Q: The target is 7-carboxy-7-deazaguanine synthase (QueE) from Hyperthermus butylicus: MSRSARRKTSALNTVLRVVEVFASIQGEGPFTGTYSVFVRLAGCNLRCPFCDTRYAWSLEAGKPLGVEELVEEIARYEPSLVVITGGEPLLQRHPLNSLVEGLESLGLRVQLETNGILPAPARDEQLWRVYHVVSPKDVPVRVPGAKLHPSWVDYARATGRAWFKFLVANEQHVREVAEYVAKLGIPRSRVYIMPLTPEKLDMKELLELHSRIASLAVKWRLNFSPRLHLLVQLP

The starting design is a 99-residue minibinder: SEFLRLAKIYQRAAERALRKGDYEKAVYYLFLVAELALEKGDLELAIEYLEKAAEIAQRANLRELEARVYELLARVYEALGDKEKAEEYRRKAEEIREG

Folding the sequences together gives this model.
Amino acid sequence: MSRSARRKTSALNTVLRVVEVFASIQGEGPFTGTYSVFVRLAGCNLRCPFCDTRYAWSLEAGKPLGVEELVEEIARYEPSLVVITGGEPLLQRHPLNSLVEGLESLGLRVQLETNGILPAPARDEQLWRVYHVVSPKDVPVRVPGAKLHPSWVDYARATGRAWFKFLVANEQHVREVAEYVAKLGIPRSRVYIMPLTPEKLDMKELLELHSRIASLAVKWRLNFSPRLHLLVQLP
Amino acid sequence: SEFLRLAKIYQRAAERALRKGDYEKAVYYLFLVAELALEKGDLELAIEYLEKAAEIAQRANLRELEARVYELLARVYEALGDKEKAEEYRRKAEEIREG
Repeated sequence: MSRSARRKTSALNTVLRVVEVFASIQGEGPFTGTYSVFVRLAGCNLRCPFCDTRYAWSLEAGKPLGVEELVEEIARYEPSLVVITGGEPLLQRHPLNSLVEGLESLGLRVQLETNGILPAPARDEQLWRVYHVVSPKDVPVRVPGAKLHPSWVDYARATGRAWFKFLVANEQHVREVAEYVAKLGIPRSRVYIMPLTPEKLDMKELLELHSRIASLAVKWRLNFSPRLHLLVQLP
Repeated sequence: SEFLRLAKIYQRAAERALRKGDYEKAVYYLFLVAELALEKGDLELAIEYLEKAAEIAQRANLRELEARVYELLARVYEALGDKEKAEEYRRKAEEIREG
């Protein structure tokens, strides 16, 4: 087989365990408001008590999809952004790099959501060139086993393509985030605080929680991330 | 007040989690209520919610959350000047962390 045929055969045989694919808006972080296609990958290396996507924790929750077919499905939505999320997408790192290659070949913009436990992309990975929103779960929410891999700070510094988003519920949490990012050398411009939002809040409760955390973001000179999709009732 | 409204958000979330049998989520939200109470200096309310969280965590065998609850209880009792209870809860948390 030619080198071209072997590479094409490899990409066709590469499989991801996918829980769901859907169109919505990116409701969080630096790309808030962007028309997006979400790809939720199965498997997670954490069990956060506040997780609202527990159905993605098991690898068996995902259905096997070929990377080429997935790229074609995503492209039909004509997204402004492809958001790869999960569980923890980096548990499927090898086929994920193949997906990114396919999406980039079509000129599609890609953002990864990760808890940052697994290492940041290496320079020779397709993931090196995409955007990352890293959500550490060790501070302030203190999920066991959730230590941020230090390579994410190095990656952010080297590339400018990573931001850090923290769930907070009160001012003490925000103080802890500020101390944590200062110690790691993460500039405030790359840091978002986001309301730790229980399920099934009514609109008044959602707005009250958003207002409190946004006020804290201003006070502490940090970026604020809404949960915009909750406010506008989109998935 | 804003404190009361925010505390009620997490209190109601804890009640919903309890009704669904999601004890881990319930304990976590009760812990957040207690943190909000502590932020406002209401140490008695903090203890009320932490003791409820501790009971649920113990009965549901939620070791890590139980230890966190004991650690915060120790801090609250230290703030009250009850050094004996503060040390008792520190020991309870350490026993879980060592086991």

How does it sit on the target?

A: All structures and binding outcomes here are computed, not measured. In the binder's first helix, Leu6, Ile9 and Tyr10 cover a patch that includes target Pro198, Leu201 and Leu209. In its second helix, Tyr28 rests on target Pro49 and Phe50, and Leu32 on target Ala169 and Leu196. Its fourth helix meets the target loop carrying Arg142 and Pro144.

Q: What do the binder swaps Phe31→Tyr and Leu72→Trp do?

A: Predicted binding is about the same. Neither original side chain has a steady target contact. Tyr31 only grazes target Arg142, and Trp72 finds no partner.

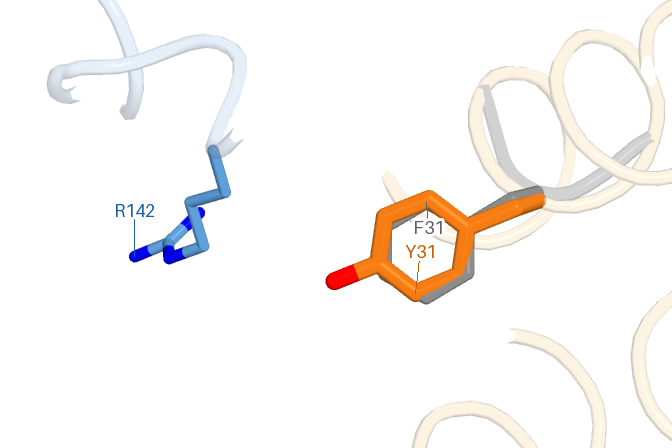
Phe31→Tyr beside target Arg142, with the old side chain gray, the new one orange and target residues blue. Each close-up shows one of several predicted models, with close polar atoms joined by dashes; the text goes by what most predictions agree on, which may be fewer bonds.

Q: What about Arg68→Tyr?

A: The calculation has no preference. Tyrosine still lies against target Arg142 and removes a pairing of positive charges, while its backbone hydrogen bond goes to target Arg142 instead of Val141. Removing that charge is apparently not enough.

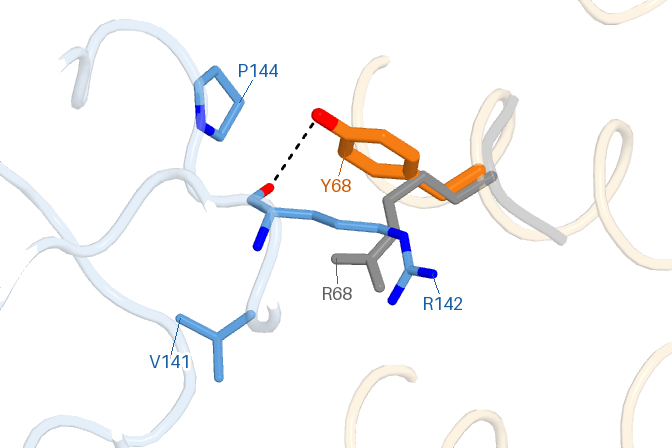
Arg68→Tyr with target Val141, Arg142 and Pro144.

Q: And Phe31→Tyr with Leu32→Met?

A: The modelled interaction hardly changes. Binder position 32 trades target Ala169 and Leu196 for His173, perhaps an even exchange, and Tyr31 makes no lasting contact.

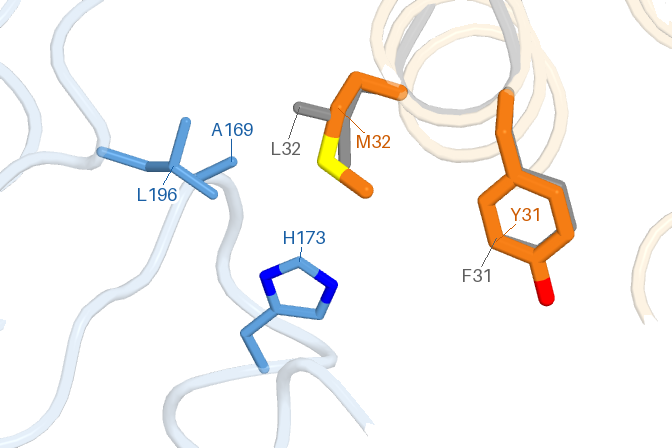
Leu32→Met and Phe31→Tyr with target Ala169, His173 and Leu196.

Q: How does Glu64→Tyr fare?

A: This variant is predicted to bind better and becomes the running best. Both side chains touch target Pro144, but an aromatic ring plausibly suits proline's nonpolar ring better than a charged glutamate does.

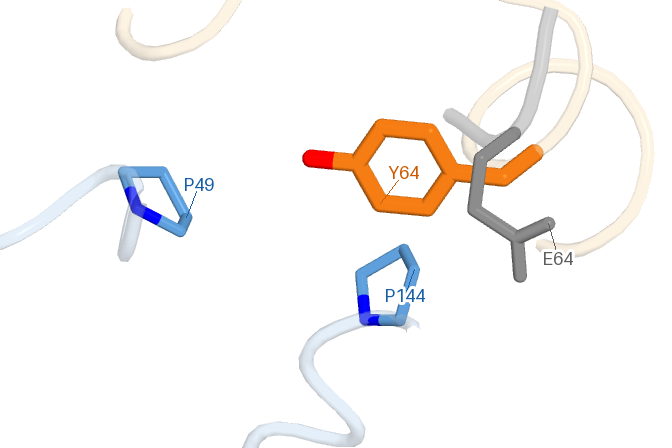
Glu64→Tyr with target Pro49 and Pro144.

Q: From there, what about Ile9→Val, Phe31→Tyr and Tyr64→Glu?

A: The modelled interaction gets weaker. The shorter Val9 keeps target Leu201 and Glu205 but no longer reaches Glu208 or Leu209. The aromatic ring on target Pro144 also goes, so either loss could contribute. Tyr31 has no steady partner.

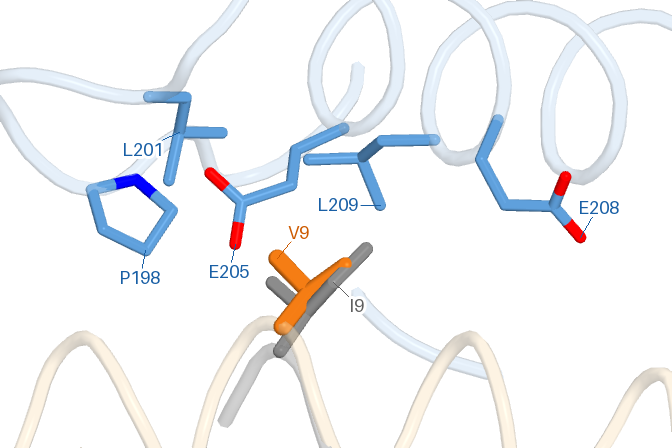
Ile9→Val with target Pro198, Leu201, Glu205, Glu208 and Leu209.

Q: And Phe31→Tyr, Tyr64→Glu and Ala67→Glu?

A: Predicted binding stays level with the running best. Glu64 still meets target Pro144, and position 67 has no stable contact before or after. Here Tyr31 hydrogen-bonds to target Arg142, which may offset giving up Tyr64.

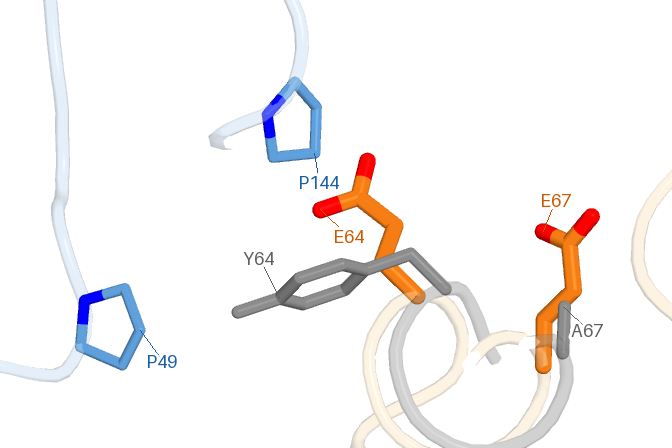
Tyr64→Glu and Ala67→Glu with target Pro49 and Pro144.

Q: What if Phe31→Tyr and Tyr64→Glu come with Glu71→Gln?

A: That variant is less likely to bind, by the model. Binder positions 31 and 71 hold no steady contact in either form. Losing Tyr64 may be the cost, and binder Ile9 and Tyr10 also slip off target Leu209.

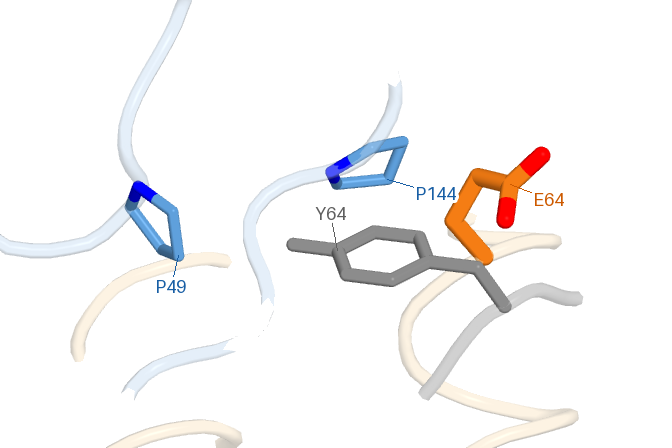
Tyr64→Glu with target Pro49 and Pro144.

Q: And Phe31→Tyr and Tyr64→Glu with Arg75→Glu?

A: The calculation rates it about equal to the running best. Position 75 loses its faint touch on target Gln172. Tyr64 and the same packing on target Leu209 go again, so the contacts don't explain why this variant holds level.

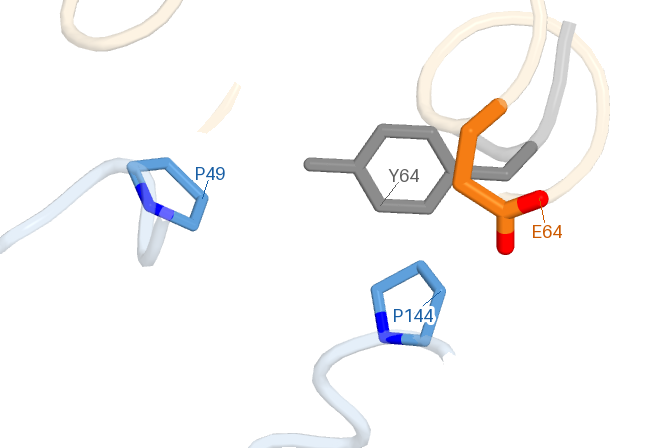
Tyr64→Glu beside target Pro49 and Pro144.

Q: What comes of Lys20→Arg, Phe31→Tyr and Tyr64→Glu?

A: The design is predicted to bind slightly worse. Lys20 sits near the like-charged target Lys200, whereas Arg20 forms a salt bridge with target Glu199. That looks helpful, but may not repay losing Tyr64, along with binder Tyr10's contact with target Leu209.

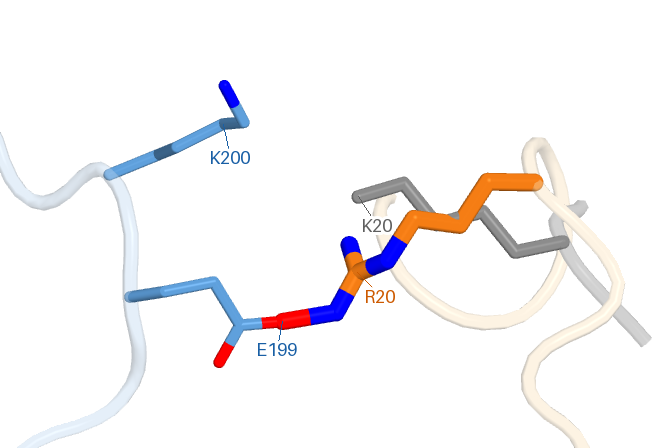
Lys20→Arg with target Glu199 and Lys200.

Q: What about Glu24→Asp, Phe31→Tyr and Tyr64→Glu?

A: This variant is slightly favored by the calculation, and all three swaps enter the running best. Asp24 keeps the contact with target Pro49 and adds a salt bridge to target Arg54. Glu64 stays on target Pro144, and Tyr31 lacks a steady partner. The bridge may help, though Asp24 is not tested alone.

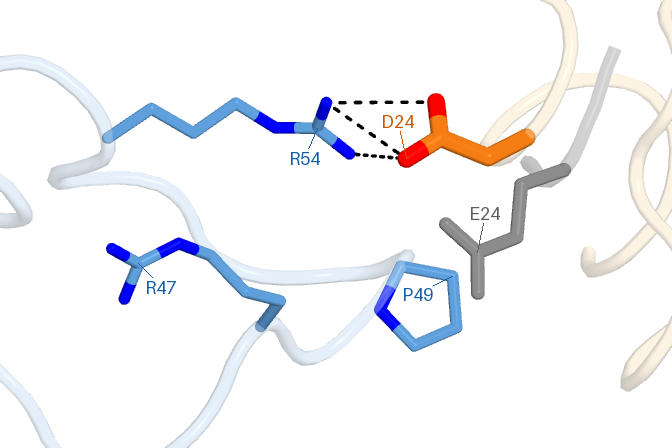
Glu24→Asp with target Arg47, Pro49 and Arg54.

Q: On that design, what do Leu6→Met, Arg68→Leu and Arg75→Lys do?

A: The modelled interaction gets stronger, making this the running best. Met6 covers target Leu209 and Arg212 as leucine does. Leu68 gives up hydrogen bonds to the target backbone but stays against target Arg142, which gains a salt bridge with binder Glu35. An uncharged neighbor may suit that arginine, although binder Lys75 brings a positive charge near it. The three swaps share the credit.

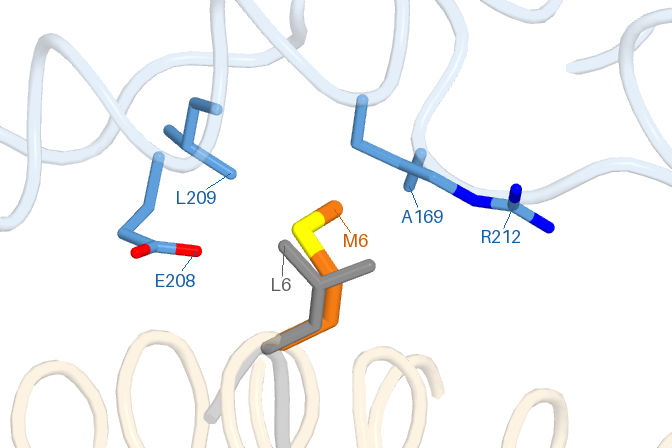
Leu6→Met with target Ala169, Glu208, Leu209 and Arg212.

Q: How about Tyr10→Val with Arg16→Phe?

A: The pair is disfavored by the calculation. Tyr10 nestles against target Ala169, Pro198 and Leu209 and hydrogen-bonds to the backbone of target Leu196; the small valine keeps none of this. Phe16 exchanges a hydrogen bond to the backbone of target Glu199 for contact with target Lys200. Losing Tyr10 looks costlier, but the effects aren't separated.

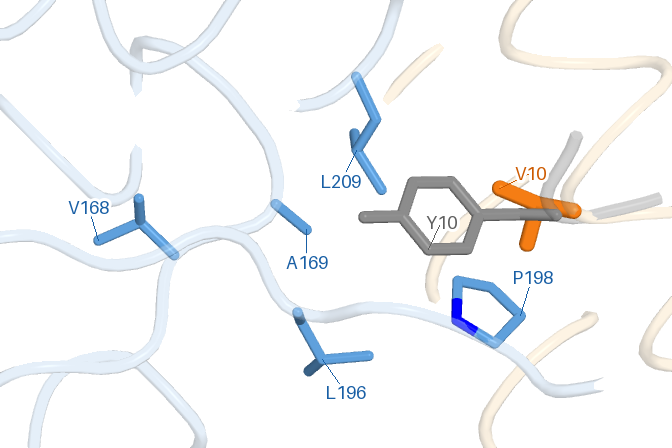
Tyr10→Val with target Val168, Ala169, Leu196, Pro198 and Leu209.

Q: And Asp24→Glu with Glu71→Gln?

A: Predicted binding is essentially unchanged. Glu24 keeps both the contact with target Pro49 and the bridge to target Arg54, so either acid seems to serve here. Position 71 still has no regular partner.

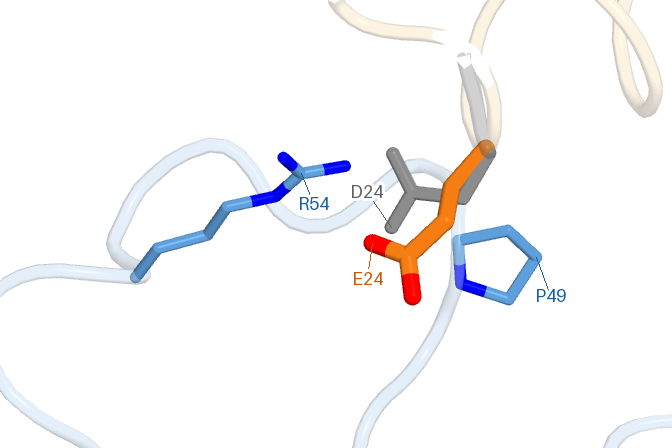
Asp24→Glu with target Pro49 and Arg54.

Q: What happens with Met6→Leu, Asp24→Glu and Leu68→Arg?

A: This variant is predicted to bind worse. Binder positions 6 and 24 keep their partners. Arg68 regains hydrogen bonds to the target backbone but puts a positive charge beside target Arg142, a possible cause. Binder Tyr28 also loses its hydrogen bond to the backbone of target Val141.

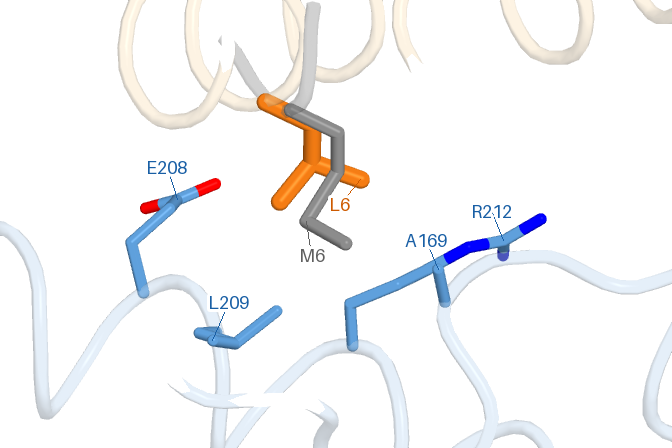
Met6→Leu with target Ala169, Glu208, Leu209 and Arg212.

Q: And Met6→Leu, Glu71→Asp and Lys75→Arg?

A: By the model, it is about as likely to bind as the running best. Leu6 covers the same target residues, Asp71 has no steady contact, and Arg75 keeps a positive charge near target Arg142. With Leu6 tolerated here and Glu24 earlier, Arg68 is the likeliest cause of the previous variant's decline.

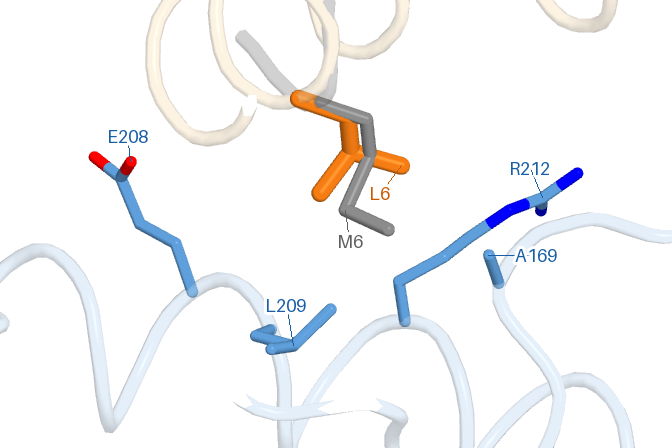
Met6→Leu beside target Ala169, Glu208, Leu209 and Arg212.

Q: Which design is best overall?

A: The one carrying Leu6→Met, Glu24→Asp, Phe31→Tyr, Arg68→Leu and Arg75→Lys, which is predicted to bind far better than the start: SEFLRMAKIYQRAAERALRKGDYDKAVYYLYLVAELALEKGDLELAIEYLEKAAEIAQRANLRELEALVYELLAKVYEALGDKEKAEEYRRKAEEIREG

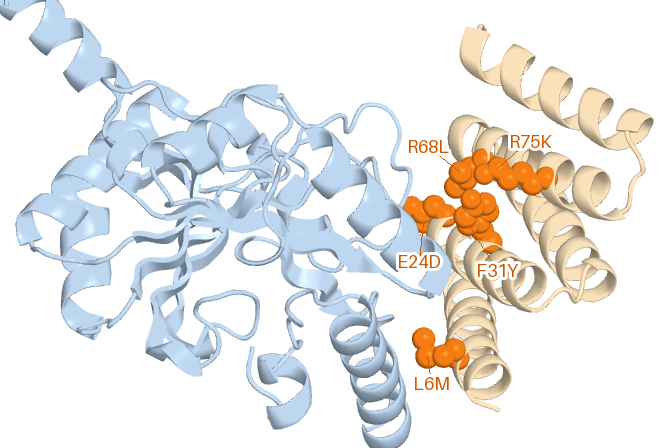
The final complex, with the target pale blue, the binder pale orange and side chains that differ from the start as orange spheres.

Q: What does this target want from a binder?

A: The predictions favor substantial nonpolar side chains over target Pro198, Leu201 and Leu209: methionine or leucine at binder position 6, isoleucine at 9 and tyrosine at 10. Binder Tyr28, never swapped, covers target Pro49 and Phe50. Around this core, an acid at binder position 24 pairs with target Arg54, and binder Glu35 with target Arg142.

Beside that arginine, leucine appears preferable at binder position 68, while tyrosine brings no gain. Tyrosine at 64 is favored as a single swap against target Pro144, though the best design does without it. Binder positions 31 and 71 show no clear preference. The combined swaps suggest avoiding valine at binder positions 9 and 10, and arginine at 68.